Student: A tryptophan on one of the target's helices sits against the heavy chain of this antibody Fv. The target is a ParB/Sulfiredoxin domain-containing protein, or possibly one domain of it.

Target sequence: MGKTYSVDALLDLTRNTPVVDFDLKRVTWMIDDDYDVKRMRAADISVPIIVTQLPTGEWVTLDGYHRVIKAAWQEKRKTIPAKIVTPQMLKTL

Starting Fv: VH: QVQLVQSGAELKKPGSSVKVSCKASGYTFTNYEINWVKQAPGQGLEWIGRIIAGPDITHYNQDFKDKATLTVDKSTNTAYMELSSLRSEDTAVYYCARLRRSILPDWGQGTLVTVSS VL: DIQMTQSPSTLSASVGDRVTITCKASENAYGFLSWYQQKPGKAPKLLIYGTSRLHTGVPSRFSGSGSGTDFTLTISSLQPDDFATYYCGQNDLWIFTFGQGTKVEVK

How should I read the edits?

Tutor: Structures and binding outcomes here are all computed predictions, never measurements. Numbering runs sequentially along each chain. Binder residues carry VH or VL; the rest, like that tryptophan, Trp73, are the target's. Each candidate is compared with the parent, the best design so far.

Student: VH His59 lies against Trp73 and hydrogen-bonds to its backbone. Briefly, what does VH H59L do to binding?

Tutor: It is predicted to impair it. Leucine touches Lys76 instead, and its hydrocarbon side chain cannot supply that hydrogen bond, which probably explains the decline.

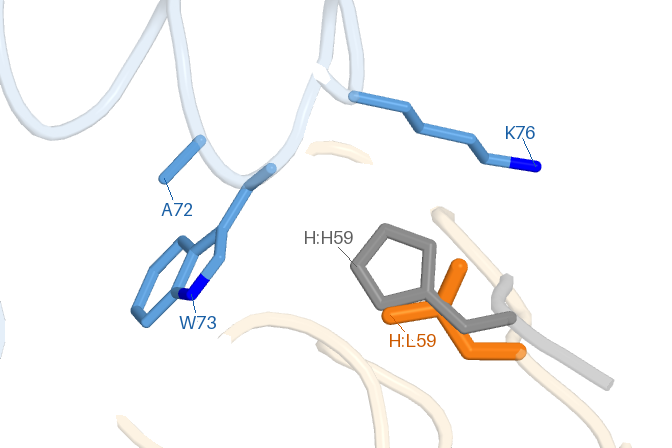
VH H59L beside Ala72, Trp73 and Lys76, with the old side chain gray, the new one orange and target residues blue. Throughout, dashed lines are the polar contacts of just the one model drawn; the text counts only contacts that most of the models share.

Student: VL Tyr30 hydrogen-bonds to Asp23 and touches Lys25 and Arg26, VL Phe32 meets Trp29, and VL Asp92 salt-bridges Lys25. What is your best estimate for VL Y30N/F32R/D92E?

Tutor: Much weaker, by this estimate. No reliable pose emerges. Removing two aromatic rings and adding positive charge near basic residues may hurt, but the edits cannot be separated.

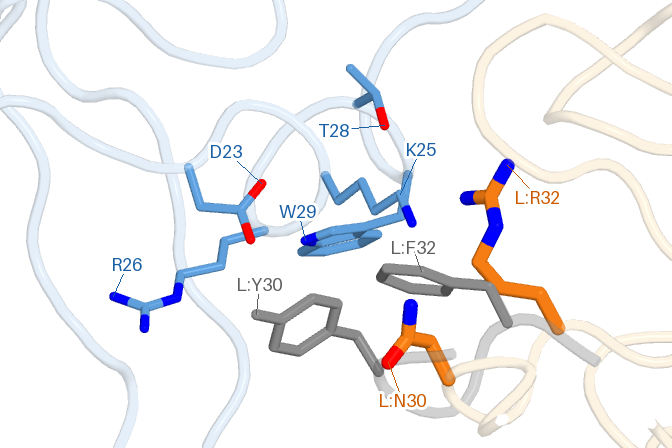
VL Y30N/F32R with Asp23, Lys25, Arg26 and Trp29.

Student: VL Gly31 has no stable target contact. Should I expect VL G31N to boost binding?

Tutor: Yes, a boost is predicted, and this becomes the parent. Asparagine makes no lasting contact either, though VL Leu93 now reaches Thr28. Replacing flexible glycine may steady the loop.

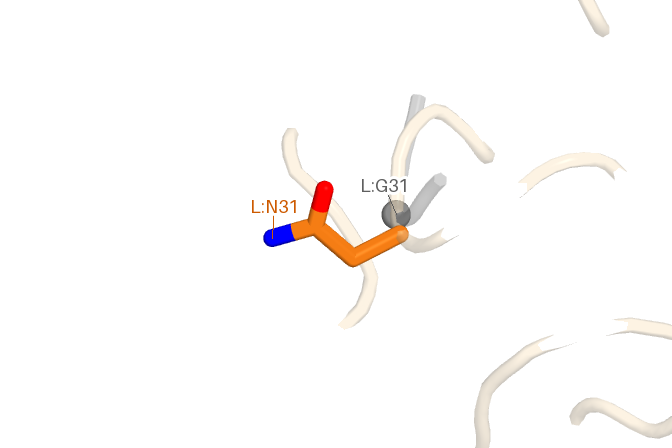
VL G31N, with no target residue near enough to draw.

Student: The backbone of VL Asn28 hydrogen-bonds to Lys25. Is it correct that VL N28I outperforms the parent?

Tutor: No, it is predicted to underperform. Isoleucine only grazes Lys25, perhaps because its branching shifts the loop. VL Glu27 gains a salt bridge to Lys25, but VL Leu93 leaves Thr28, and a hydrogen bond to Tyr35 passes from VH Asn31 to VH Thr30.

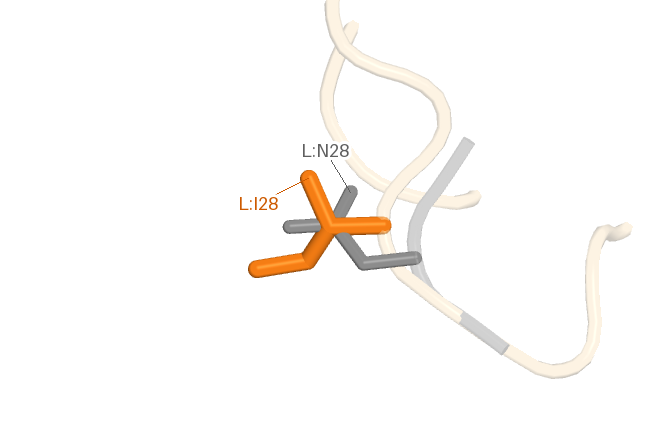
VL N28I, with no target residue in drawing range.

Student: VH Arg101 salt-bridges Asp32 and shares a backbone hydrogen bond with Ile31; VL Asp92 pairs with Lys25. How does VH R101V with VL D92Q affect binding?

Tutor: It impairs predicted binding severely, leaving no trustworthy pose. Losing two charge pairs at once is the likely cause, with each edit's share unknown.

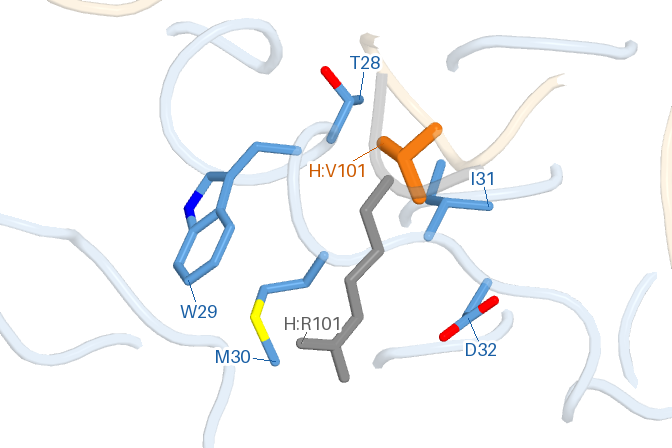
VH R101V laid onto the parent's pose, near Trp29, Ile31 and Asp32.

Student: VL Tyr30 bonds to Asp23, VL Arg53 pairs with Glu58, and VL Asp92 with Lys25. Does VL Y30L/R53T/D92E strengthen, weaken or preserve binding?

Tutor: It weakens it greatly, by this estimate. Glutamate keeps the Lys25 bridge and leucine still meets Lys25 and Arg26, but the Asp23 and Glu58 links vanish, plausibly with the hydroxyl and charge that made them. Contacts from VL Phe32 to Arg26 and VL Trp94 to Arg77 also go.

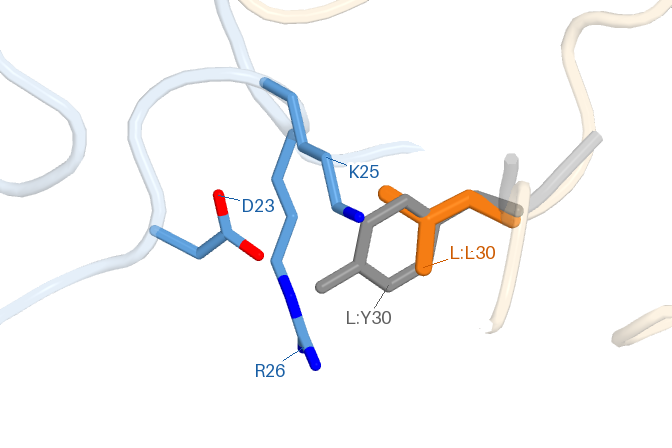
VL Y30L with Asp23, Lys25 and Arg26.

Student: VH Leu99 makes no consistent target contact. Is a boost likely from VH L99E?

Tutor: No, expect a decline. Glutamate finds no partner, and VH Asn31 loses Tyr35. The effect looks indirect; an added acid may disturb the loop facing Asp32.

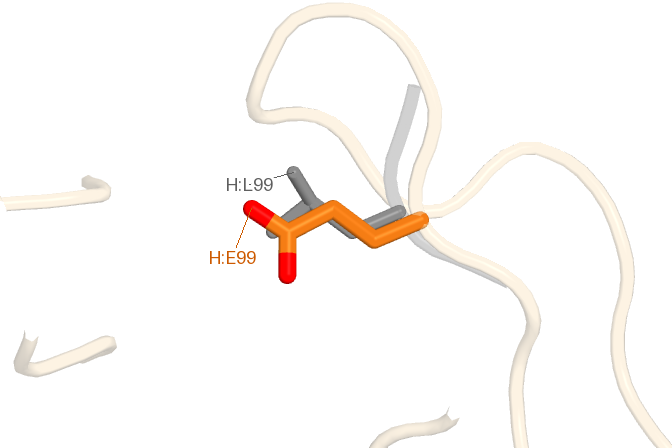
VH L99E, with no target residue close enough to show.

Student: VH Arg100 rests on Asp32 and salt-bridges it, while VL Arg53 pairs with Glu58. Does VH R100W with VL R53L beat the parent?

Tutor: No, it falls short in the prediction. Tryptophan hydrogen-bonds to Asp32, but both salt bridges go, as does the bond from VH Arg101 to Ile31. Neutral side chains probably suit these acids less well.

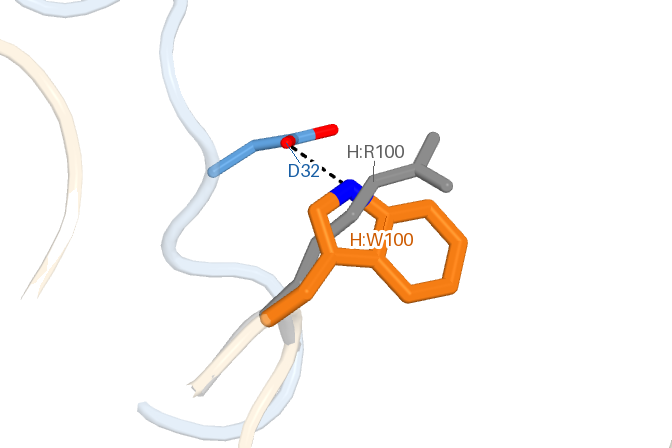
VH R100W with Asp32.

Student: VH Asn31 touches Asp33 and Tyr35, hydrogen-bonding to both backbones. In brief, what does VH N31D do?

Tutor: It sharply impairs modelled binding. Aspartate still touches Asp33, but brings like charges together and lacks the amide that donates hydrogen bonds. Both changes probably count.

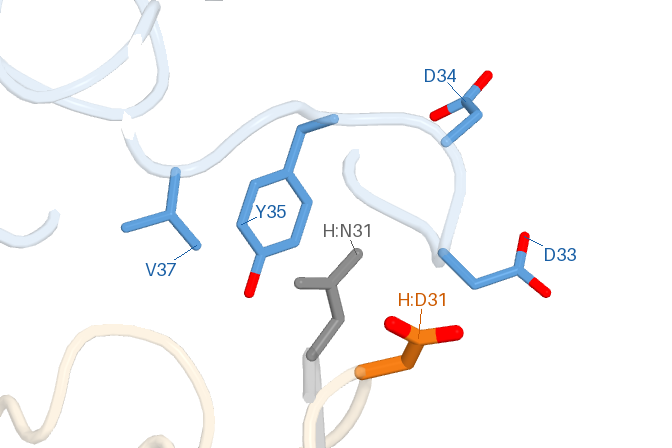
VH N31D with Asp33, Asp34 and Tyr35.

Student: VH Pro55 nestles against Tyr35, Val37 and Met40, and its backbone bonds to Arg41. Changing it along with that same VH Asn31, what do you estimate for VH N31H/P55R?

Tutor: Far weaker predicted binding, with no dependable pose. Histidine may fit poorly where the amide sits, and arginine brings bulk and charge to a greasy patch beside Arg41. Either could be responsible.

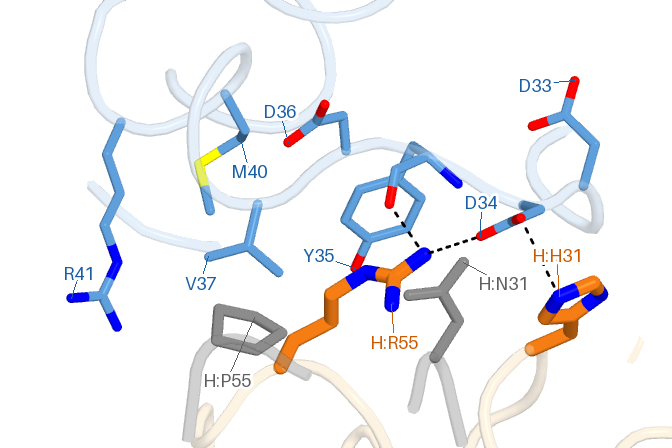
VH N31H/P55R with Asp33, Tyr35, Val37, Met40 and Arg41.

Student: VL Leu93 touches Leu24, Lys25, Thr28 and Lys78, and VH Pro55 has its nonpolar patch. Should I expect a gain from VH P55L with VL L93E?

Tutor: No, expect a steep decline; the pose is again unresolved. Despite the nearby lysines, glutamate may be a poor substitute for nonpolar packing, and losing proline may loosen its loop.

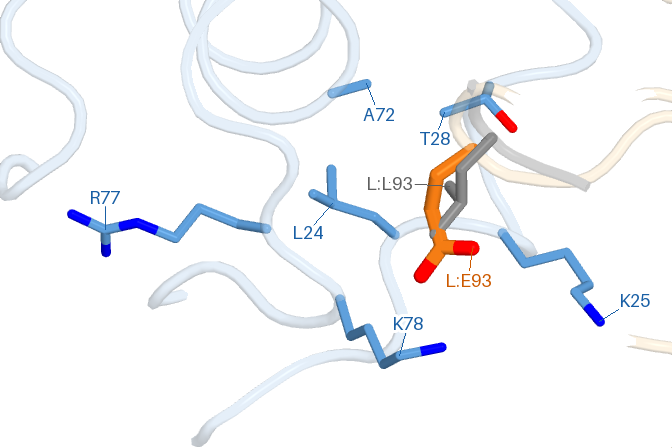
VL L93E with Leu24, Lys25, Thr28 and Lys78.

Student: Back to VH Arg100, which lies against Asp32 and pairs with it. Is it correct that VH R100K outperforms the parent?

Tutor: No, it underperforms in the model. Lysine keeps the salt bridge but not the packing, and VH Asn31 loses its Tyr35 bond. Arginine's broad, flat tip seems to offer more than charge.

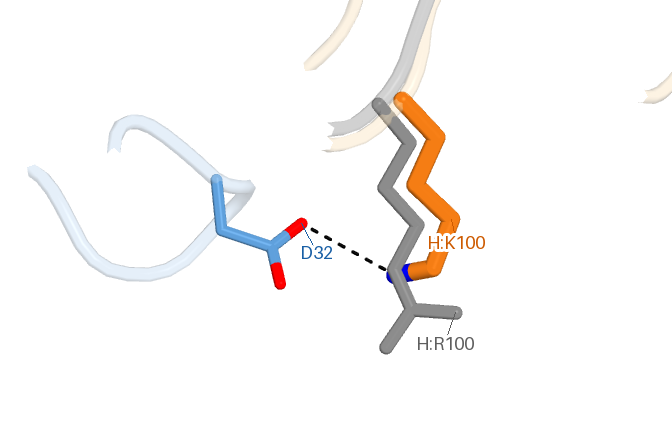
VH R100K with Asp32.

Student: VH Asp56 just brushes Arg41. Briefly, how does VH D56E affect binding?

Tutor: It impairs it, computationally. The longer acid holds no contact, and the Tyr35 bond moves from VH Asn31 to VH Thr30. The local contacts offer little explanation.

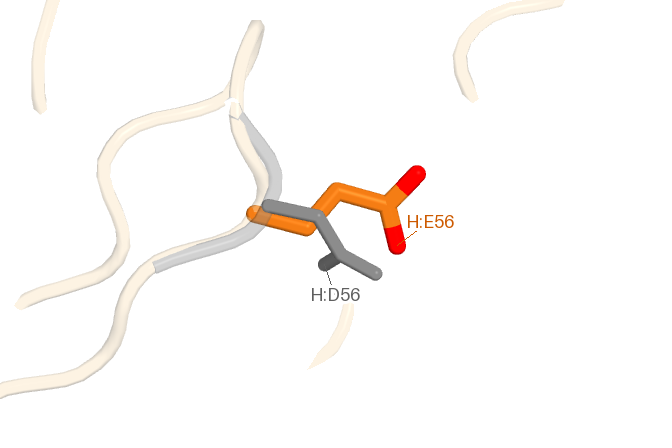
VH D56E, with no target residue near enough to appear.

Student: VH Ile52 leans on Trp73, and VH Pro55 spans Tyr35, Val37, Met40 and Arg41. Your estimate for VH I52L/P55I?

Tutor: Much weaker, by this estimate. Leucine keeps Trp73 and isoleucine touches Val37, Met40 and Arg41, yet the backbone bond to Arg41 disappears. VH His59 gains Lys76, but VH Ile57 leaves Trp73, VH Asn31 loses its Tyr35 bond and VL Leu93 leaves Thr28. Loop shape may matter as much as greasiness.

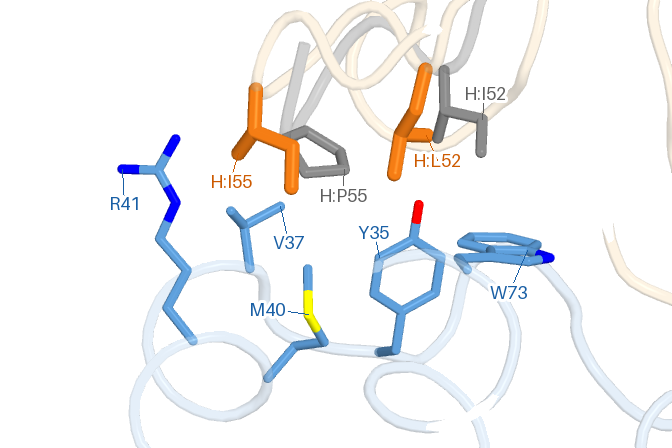
VH I52L/P55I with Val37, Met40, Arg41 and Trp73.

Student: VH Arg101 holds Ile31 and Asp32, VL Asn28 bonds to Lys25, and VL Trp94 lies along Lys76, Arg77 and Lys78. Will VH R101H with VL N28W/W94Q boost binding?

Tutor: No, expect a large drop, and no credible pose. Histidine is mostly uncharged and glutamine lacks tryptophan's broad face, but any of the three edits could contribute.

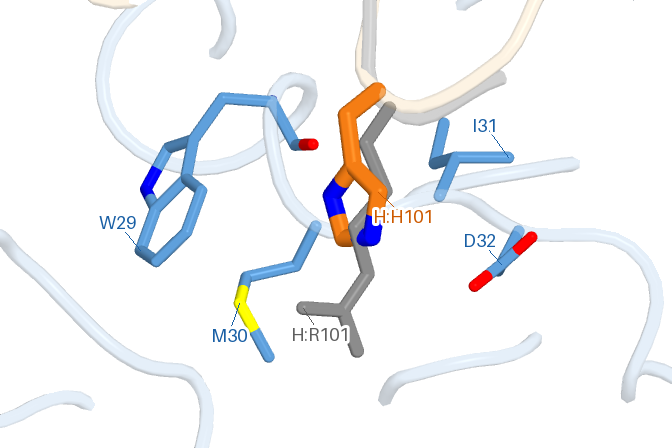
VH R101H overlaid on the parent's pose, near Trp29, Ile31 and Asp32.

Student: VH Glu33 only skims Trp73 in the parent, and VL Asn91 has no steady contact. Does VH E33Q with VL N91L outperform it?

Tutor: Yes, in the prediction, making this the new parent. Glutamine settles against Trp73 and leucine grazes Lys25, although VH Arg100 stops packing on Asp32. A neutral amide may suit the ring better than an acid, but neither edit is isolated.

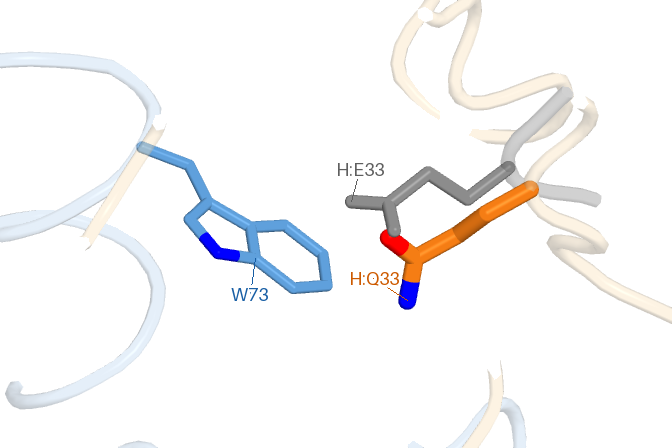
VH E33Q with Trp73.

Student: VL Phe32 touches Lys25, Arg26 and Trp29, while VH Phe29 and VL Ile95 have no regular target contact. Briefly, what does VH F29N with VL F32N/I95L do?

Tutor: It improves predicted binding, and all three are carried forward. VH Asn29 hydrogen-bonds to the side chain and backbone of Asp33, VL Asn32 bonds to the Lys25 backbone, and VL Leu95 remains out of contact. VH Arg50 and VL Leu93 gain Trp73, and VH Ser102 bonds to the Thr28 backbone. The added hydrogen bonds plausibly help, though the credit belongs to the set.

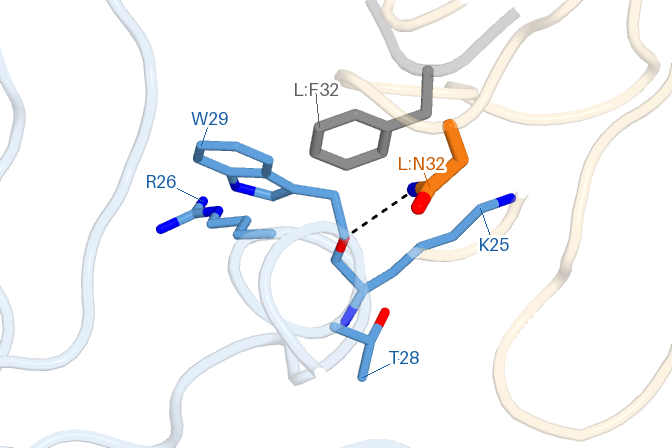
VL F32N with Lys25, Arg26, Thr28 and Trp29.

Student: Which design is best overall?

Tutor: That last one, carrying VH F29N/E33Q and VL G31N/F32N/N91L/I95L. Its interface is confidently modelled and its predicted binding far exceeds that of the start.

Final Fv: VH: QVQLVQSGAELKKPGSSVKVSCKASGYTNTNYQINWVKQAPGQGLEWIGRIIAGPDITHYNQDFKDKATLTVDKSTNTAYMELSSLRSEDTAVYYCARLRRSILPDWGQGTLVTVSS VL: DIQMTQSPSTLSASVGDRVTITCKASENAYNNLSWYQQKPGKAPKLLIYGTSRLHTGVPSRFSGSGSGTDFTLTISSLQPDDFATYYCGQLDLWLFTFGQGTKVEVK

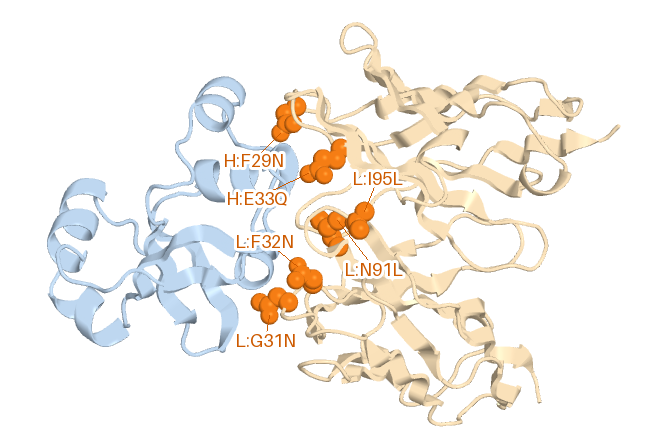
The final complex, target pale blue and binder pale orange, with side chains changed from the start as orange spheres.

Student: So what does this target want from a binder?

Tutor: At Asp32 and Asp33, the predictions favor positive charges and neutral hydrogen-bond donors: VH Arg98, Arg100 and Arg101, with VH Asn29 and Asn31. Around Trp73 they favor close packing from VH Gln33, Arg50, Ile52 and Ile57, plus the hydrogen bond from VH His59. VH Pro55 suits Val37 and Met40, though its replacements all come with other edits.

On the light chain, the favored design surrounds Lys25 with VL Asp92 and polar partners, including VL Asn28 and Asn32. VL Tyr30 meets Asp23, VL Asn31 and Arg53 meet Glu58, and VL Leu93 and Trp94 cover Leu24 and the basic loop from Lys76 to Lys78.

The predictions argue against an acid beside Asp33, lysine in place of VH Arg100, and trading established hydrogen bonds or salt bridges for hydrophobic bulk.